Most of the surface this nanobody had to cover was greasy, but not all of it. A target helix offered a tryptophan, a phenylalanine and a proline, which reward nonpolar or aromatic partners. Beside it ran a strand whose exposed backbone could pair with a binder loop, and next to that lay a loop carrying both acidic and basic side chains. A binder had to fill the greasy part without stranding a charge there, and still keep its loop close enough to the strand for hydrogen bonds.

The target was YigI, a medium/long-chain acyl-CoA thioesterase from Planctomycetota, an enzyme of the kind that splits fatty acyl groups from coenzyme A. Both the structures and the changes in binding described here came out of a computational model; nobody observed them in an experiment.

Target sequence: MRIYDFLGIRVDSAGGRKARLRLPWRPELTQPLGYVHGGIIATLADAAAGWALFPEVERAEGCTTLQMQVNFLAPVVKTDMVAVAKIVRLGRTTALMDVEVKTGRTLCAKALVTYHIKR

Starting nanobody: QVQLQESGGGLVQAGGSLRLSCAASGTISDFDVVGWYRQAPGKERELVAGILSDGVTLYADSVKSRFTISRDNAKNTVYLQMNSLKPEDTAVYYCAAHYMGSDIKIYWGQGTQVTVSS

Computed backbone of the complex, before any changes:
């Protein structure tokens, strides 16, 4: 079972060094106080970064997350999330992506995600 | 080991159509994305179209509405229908299959030439 299918992460678009993903809210995604768990938000951000990058790694043997920093800026309560990722820097062996996660117009997380590109 | 075999390339007049096929040796529905890239001489390889395991399709702006990607799971094959071809579409077209996760893996076909004459 792939984690994206398990969580319900959906890809709205990818290409042009950007990606837009969504995660419909479900009660299983929450921590005991009813907020969506930070780990779930981080997983969505990492997925969005990968979907922004995947068309750009055509000569690589693959790529994988090297580092992720996530700032949680607002709680998510009973609402869907949308993540938009953009490539900030594409190098030969590393790529840096910027990810914004929103509910409606509210920015709930901001992430910087670095991928290692296997050459 | 997954092998991808493209077919259907060739020479066509501007305004014409071609259908590319990509047959896989493994189960094609197991990949997160199967898609088509193209590379013209002296240019970078670019994603043309992709189809996700759930059937969502992705298209480059330059081919939107002219190209259609589709999948036949029974034949383990992905197709790219290319209509209203332009000389700018001239390139080697590559099929690629992707696993998407924290570790992204890519398998490539050998490529098929498409040449669009004016």
């Amino acid at each position: 079972m792939r984690i994206y299918d398990f969580l319900g992460i959906r890809v709205d678009s990818a290409g042009g060094r950007k990606a837009r993903l969504r995660l419909p809210w479900r009660p299983e995604l929450t921590q005991p106080l009813g907020y969506v768990h930070g780990g779930i938000i981080a997983t969505l951000a990492d997925a969005a970064a990968g979907w922004a990058l995947f068309p750009e790694v055509e000569r690589a043997e693959g790529c994988t997350t090297l580092q992720m920093q996530v700032n949680f800026l607002a709680p998510v309560v009973k609402t869907d999330m949308v993540a938009v990722a953009k490539i900030v820097r594409l190098g030969r062996t590393t790529a840096l992506m910027d990810v914004e996660v929103k509910t409606g117009r509210t920015l709930c997380a901001k992430a910087l995600v670095t991928y290692h590109i296997k050459r | 080991q997954v092998q991808l075999q493209e077919s259907g390339g060739g020479l066509v007049q501007a305004g014409g159509s071609l259908r590319l096929s990509c047959a896989a040796s493994g189960t094609i529905s197991d990949f997160d994305v199967v898609g088509w890239y193209r590379q013209a001489p002296g240019k970078e390889r670019e994603l043309v179209a992709g189809i996700l395991s759930d059937g969502v399709t992705l298209y480059a702006d330059s081919v939107k509405s002219r190209f259609t990607i589709s999948r036949d799971n029974a034949k383990n094959t992905v197709y790219l229908q290319m209509n209203s071809l332009k000389p700018e579409d001239t390139a080697v077209y590559y099929c690629a299959a992707h696993y998407m996760g924290s570790d992204i893996k890519i398998y490539w076909g050998q490529g098929t030439q498409v040449t669009v004459s004016s």

Residues are numbered sequentially along each chain as shown. In the starting model, the binder's CDR3 did much of the work. H98 and M100 lay against the target's F54, and M100 also met W51. The backbones of S102 and I104 paired with the target strand at T65 and C63. Around them, V33, L52 and L58 added nonpolar contacts, D32 formed a salt bridge with the target's R2, and the framework residues Y37, R45, L47 and W108 covered P55 and E58. This design was the first template.

The first variant carried I104D, in CDR3. I104 sat against the target's G50, F54 and C63, and its backbone hydrogen-bonded to that of C63. The variant ranked far worse, so the template was kept. The model gave no placement of D104 that could be trusted. A likely reason is that a negative charge suits a nonpolar pocket poorly.

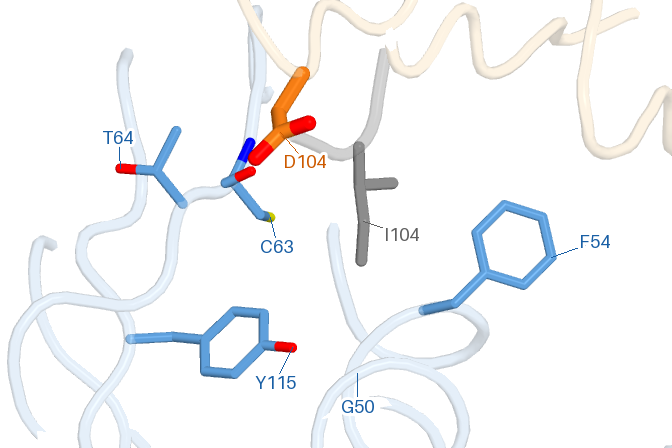
Close-up of I104D, with the old side chain in gray, the new one in orange and the target's G50, F54, C63, T64 and Y115 in blue. In every panel, a dashed line is a polar contact in that particular model; only those that persist from model to model count as bonds in the text.

Next came I106K, near the end of CDR3. I106 made only light contact with the target's F54, V57 and A60. The mutation was predicted to diminish binding severely, and the template stood. No reliable contacts could be read for K106. Its positive charge probably found little to offset the cost of sitting among these mostly nonpolar neighbors.

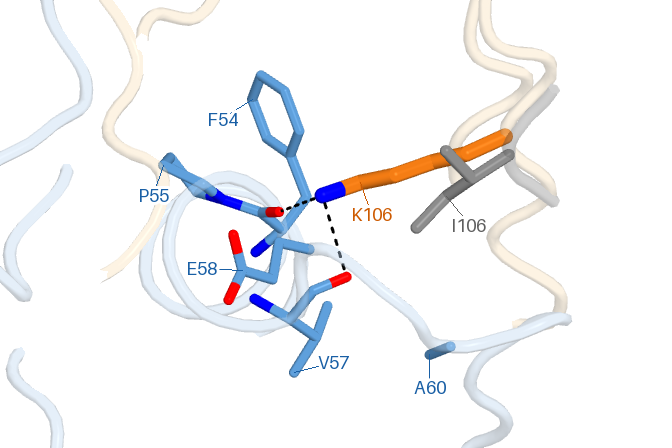
Close-up of I106K beside the target's F54, P55, V57, E58 and A60.

The third variant had S102T. S102 held the target strand through its backbone, with hydrogen bonds to T64 and to the backbone of T65. The variant ranked worse and was not carried forward. T102 kept both hydrogen bonds, so the listed contacts do not explain the loss; the extra methyl group may have fitted poorly.

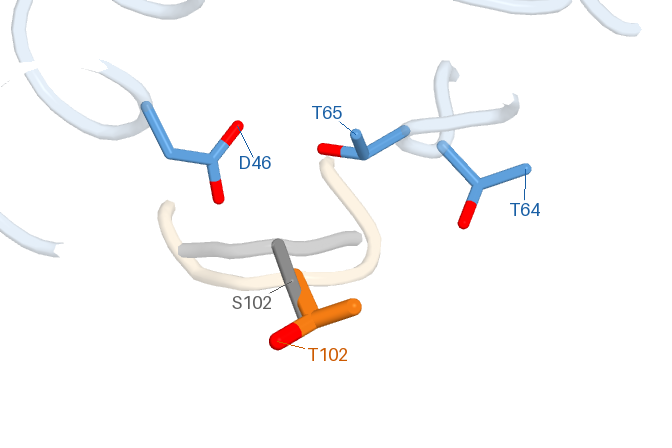
Close-up of S102T with the target's D46, T64 and T65.

I104L returned to the residue that filled the space between the target's G50, F54 and C63. Leucine has the same number of carbons as isoleucine, branched differently. The variant ranked worse, and the template did not change. The new side chain could not be placed with confidence. Since greasiness was nearly the same, shape is the likelier culprit.

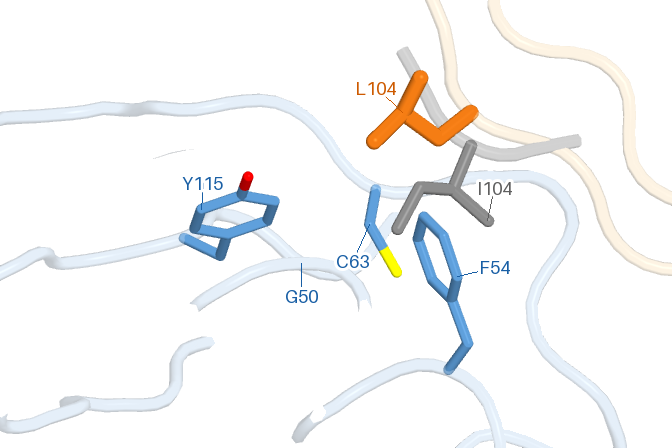
Close-up of I104L with the target's G50, F54, C63 and Y115.

I104T then tested a smaller, partly polar side chain at the same place, against the same G50, F54 and C63. This, too, was predicted to diminish binding, and I104 was retained. The model was unsure where T104 would sit. Threonine keeps the branching of isoleucine but has less nonpolar surface, which may be what the pocket missed.

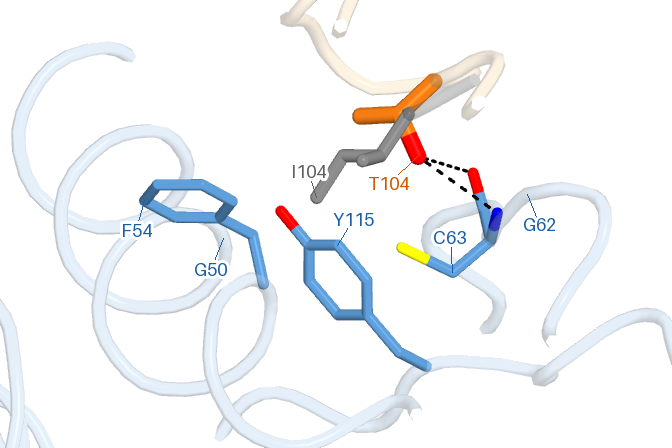
Close-up of I104T with the target's G50, F54, G62, C63 and Y115.

The following variant combined S53F, in CDR2, with I104L. S53 only grazed the target's R2, while I104 had its usual nonpolar contacts and its backbone bond to C63. Together they ranked far worse, and neither was adopted. Neither new side chain had a dependable position. I104L had already ranked worse alone, and S53F was never tried by itself, so its share remains unknown.

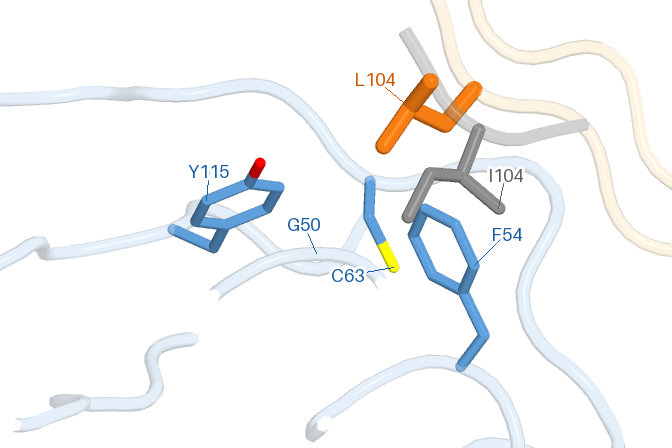
Close-up of I104L from the double variant, with the target's G50, F54, C63 and Y115.

H98N changed a CDR3 residue that rested on the target's F54. The variant ranked far worse, leaving H98 in the template. Contacts for N98 were too uncertain to interpret. Asparagine is small and polar, so it probably offered F54 too little nonpolar surface.

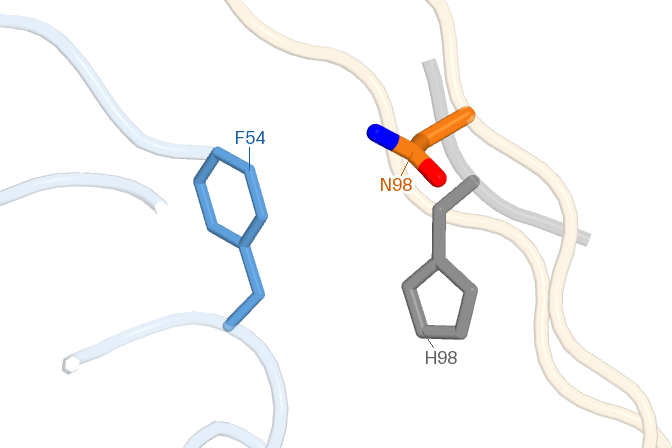
Close-up of H98N facing the target's F54.

Another double variant joined S102N to I104V. S102 contributed backbone hydrogen bonds to T64 and T65, and I104 filled the space by G50, F54 and C63. The pair was predicted to diminish binding strongly, and the template was left alone. Neither residue was placed reliably. Valine is one carbon shorter than isoleucine and may have underfilled the pocket, but the two effects cannot be separated.

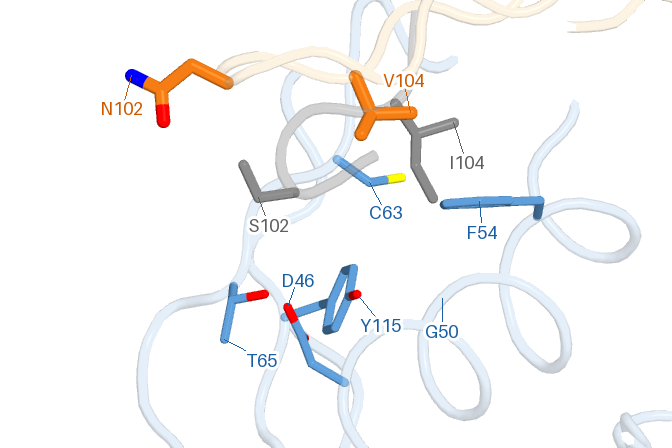
Close-up of S102N and I104V with the target's D46, G50, F54, C63, T65 and Y115.

G101H put a ring at a CDR3 position with no side chain. G101 came only lightly near the target's Y4 and Y115. The variant ranked worse and was dropped. H101 now lay against the target's R2, so a new contact did not bring a better ranking. Perhaps the loop had little room for the added bulk.

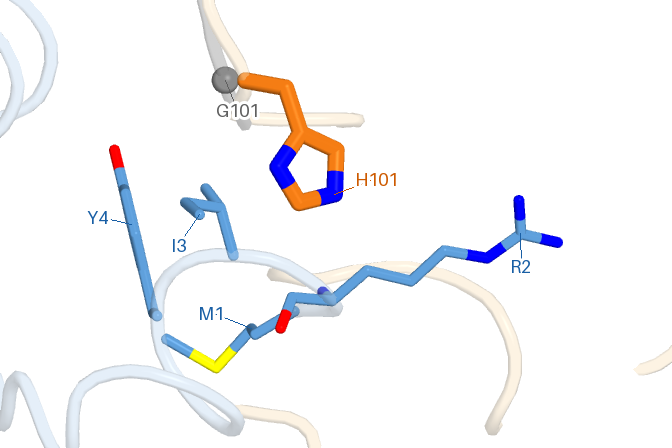
Close-up of G101H with the target's M1, R2, I3 and Y4.

H98W placed a larger aromatic ring where H98 met the target's F54. It ranked worse, and H98 stayed. W98 still rested on F54, while the binder's L47 gained contact with F54 and M100 with Y4. More contact therefore did not mean better predicted binding; the size of tryptophan may have been the problem.

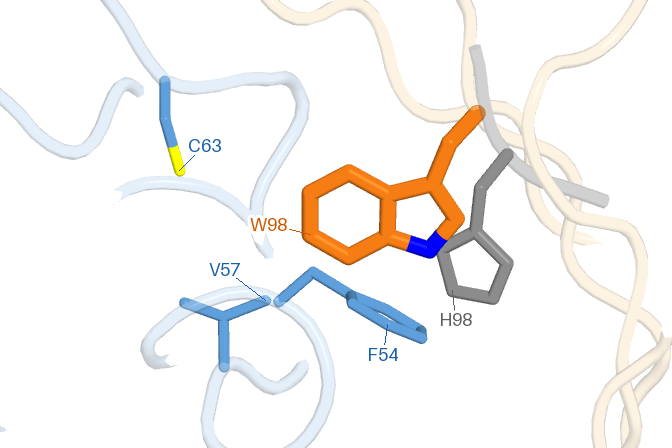
Close-up of H98W with the target's F54, V57 and C63.

I106Y replaced the isoleucine that lightly touched the target's F54, V57 and A60. This variant ranked better and became the new template. Y106 lay against F54, A60, E61, G62 and C63, its side chain hydrogen-bonded to the backbone of F54, and its own backbone paired with that of E61. Tyrosine probably suited the spot because it joins a broad ring to a polar hydroxyl.

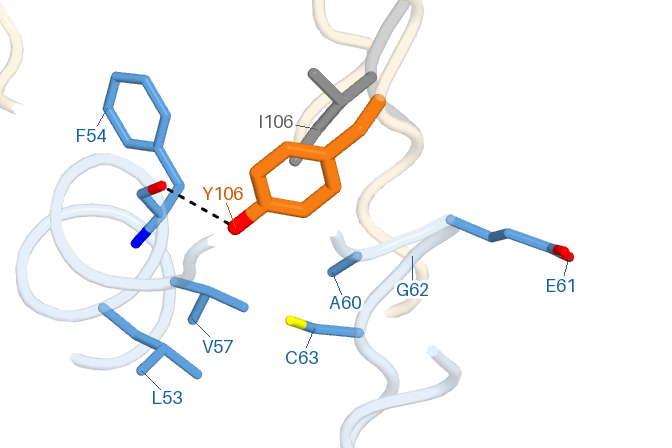
Close-up of I106Y with the target's L53, F54, V57, A60, E61, G62 and C63.

With Y106 in place, H98L was tried against the same F54. The mutation was predicted to boost binding, and it was carried forward as well. L98 kept the contact with F54. Elsewhere in the binder, L47 and L58 now reached F54 too, and the side chain of Y37 hydrogen-bonded to its backbone, while I104 moved out of contact with it. Leucine is greasier than histidine and less bulky than tryptophan, a plausible match for this position.

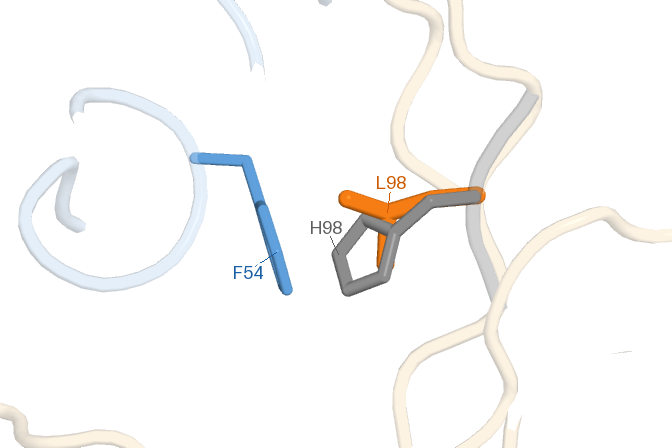
Close-up of H98L facing the target's F54.

M100Y altered the CDR3 residue that lay over the target's W51 and F54. The variant ranked far worse, and the template kept its methionine. No firm position emerged for Y100. A rigid ring may not have fitted where a flexible, unbranched side chain had.

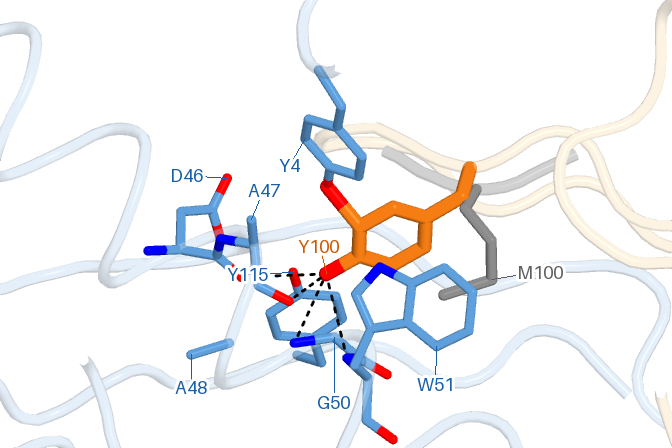
Close-up of M100Y with the target's Y4, D46, A47, A48, G50, W51 and Y115.

Y106D went back to the recently changed position, where Y106 covered F54, A60, E61 and G62 and hydrogen-bonded to the backbones of F54 and E61. It ranked far worse, and the tyrosine was kept. D106 had no trustworthy placement. The ring was gone, and a negative charge now sat near the target's acidic E61, which probably did not help.

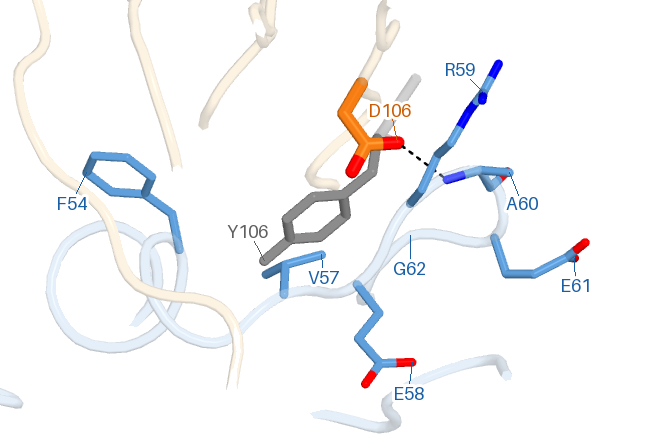
Close-up of Y106D with the target's F54, V57, E58, R59, A60, E61 and G62.

S102W tested a very large side chain where, in this template, S102 paired backbone to backbone with the target's T65. The variant ranked worse and was set aside. W102 made only glancing contact with D46, C63, T64, T65 and Y115, and the hydrogen bond to T65 was no longer seen. Its bulk probably kept the loop from lying as close to the strand.

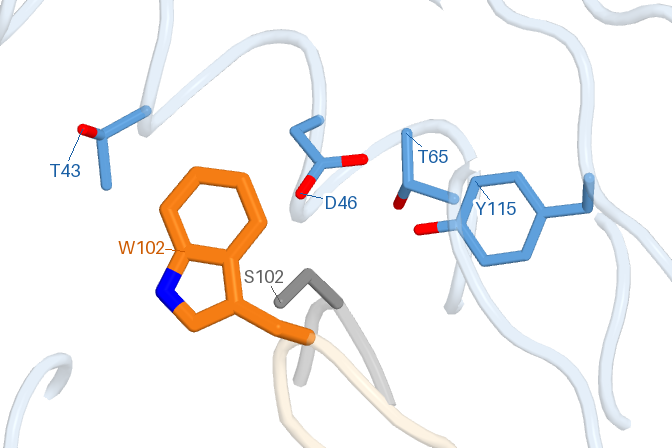
Close-up of S102W with the target's T43, D46, T65 and Y115.

Y106L kept a nonpolar side chain at 106 but removed the ring and hydroxyl that had served F54, A60, E61 and G62. It was predicted to diminish binding greatly, so Y106 remained. L106 touched only F54, and the whole binder settled differently: R45 formed a salt bridge with the target's E58, but V33 lost F54 and Y37 lost its hydrogen bond there. Greasiness alone was apparently not enough at this position.

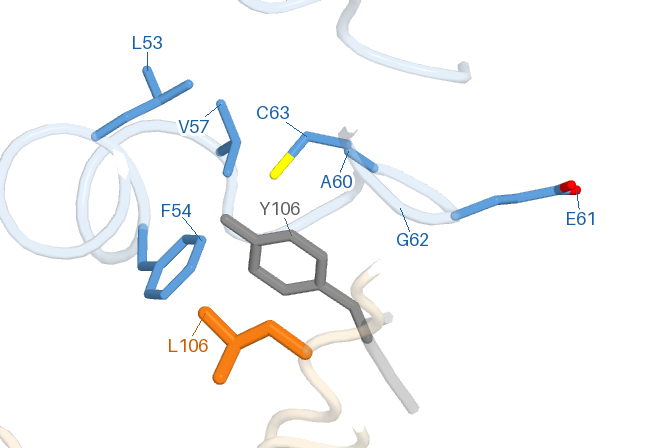
Close-up of Y106L with the target's L53, F54, V57, A60, E61, G62 and C63.

Y106N offered the reverse, a polar side chain without a ring, in place of the same tyrosine contacts and hydrogen bonds. This variant also ranked far worse, and the template was unchanged. The position of N106 was too doubtful to read. Asparagine can hydrogen-bond, but it lacks the broad surface that tyrosine laid over F54.

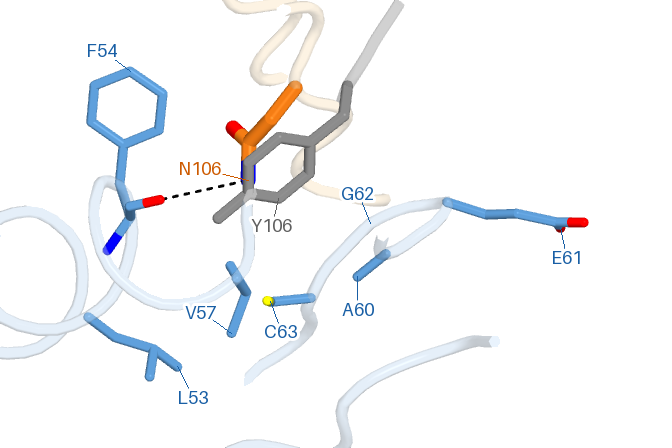
Close-up of Y106N with the target's L53, F54, V57, A60, E61, G62 and C63.

The next variant paired D103N with K105R, on either side of I104. D103 hydrogen-bonded to the target's T64, and K105 passed close to E61 and G62 without much contact. Together the mutations ranked better and entered the template. N103 kept the bond to T64, and R105 stayed as loosely placed as the lysine. The contacts therefore do not explain the gain, and it cannot be assigned to either mutation.

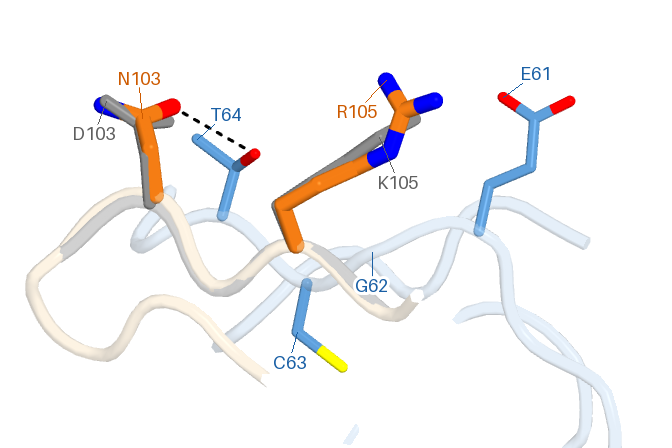
Close-up of D103N and K105R with the target's E61, G62, C63 and T64.

N103T and I104T were then introduced together. N103 hydrogen-bonded to the target's T64, while I104 lay against G50, C63 and Y115 and paired with the backbone of C63. The double variant ranked worse, and the template stood. Both hydrogen bonds survived, and S102 gained one to D46, but T104 touched only C63. The lost nonpolar contact at 104 is a reasonable explanation, though N103T may have contributed.

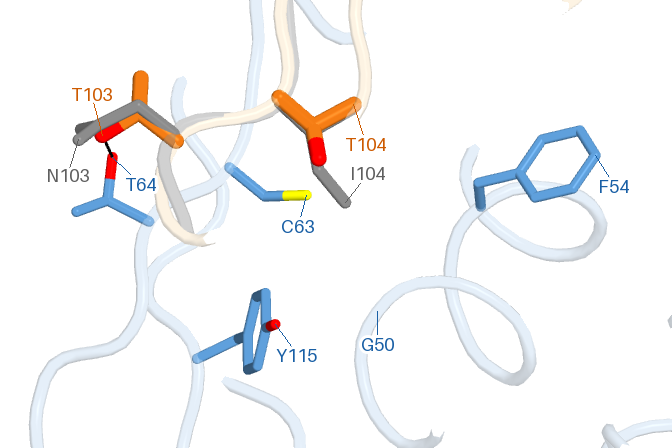
Close-up of N103T and I104T with the target's G50, F54, C63, T64 and Y115.

The overall best was thus the template carrying H98L, D103N, K105R and I106Y, which ranked far better than the starting nanobody.

Final nanobody: QVQLQESGGGLVQAGGSLRLSCAASGTISDFDVVGWYRQAPGKERELVAGILSDGVTLYADSVKSRFTISRDNAKNTVYLQMNSLKPEDTAVYYCAALYMGSNIRYYWGQGTQVTVSS

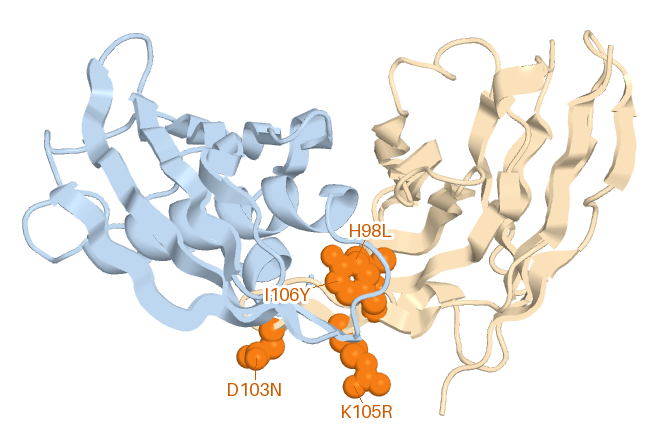
The whole final complex, with the target in pale blue, the binder in pale orange and the side chains that differ from the start as orange spheres.

For this target, the predictions favored a CDR3 that was nonpolar where it met the helix and close to the strand where their backbones paired. Position 106 gave the clearest lesson. Tyrosine, with both a ring and a hydroxyl, was preferred to isoleucine, while lysine, aspartate, leucine and asparagine all ranked far worse than the templates they were tried in. At 98, facing F54, a mid-sized nonpolar side chain was favored: leucine ranked better than histidine, whereas tryptophan and asparagine had both ranked below histidine.

Position 104 called for isoleucine. Aspartate, leucine and threonine each ranked worse alone, and valine did so alongside S102N, so its own effect is less certain. At 102, serine was preferred to threonine and tryptophan, in keeping with a small residue beside the strand; asparagine was seen only together with I104V. Methionine at 100 and glycine at 101 were each favored over the one alternative tried, tyrosine and histidine respectively.

Asparagine at 103 and arginine at 105 were favored as a pair, with the credit unresolved. V33, L52 and L58 in the CDRs, and Y37 and L47 in the framework, also supported the modelled interface, but no variant tested them, so keeping them is only a sensible default. The things to avoid, on these predictions, were charges at 104 or 106, loss of the ring at 106, and extra bulk at 98, 101 or 102, even when a larger side chain appeared to gain contacts.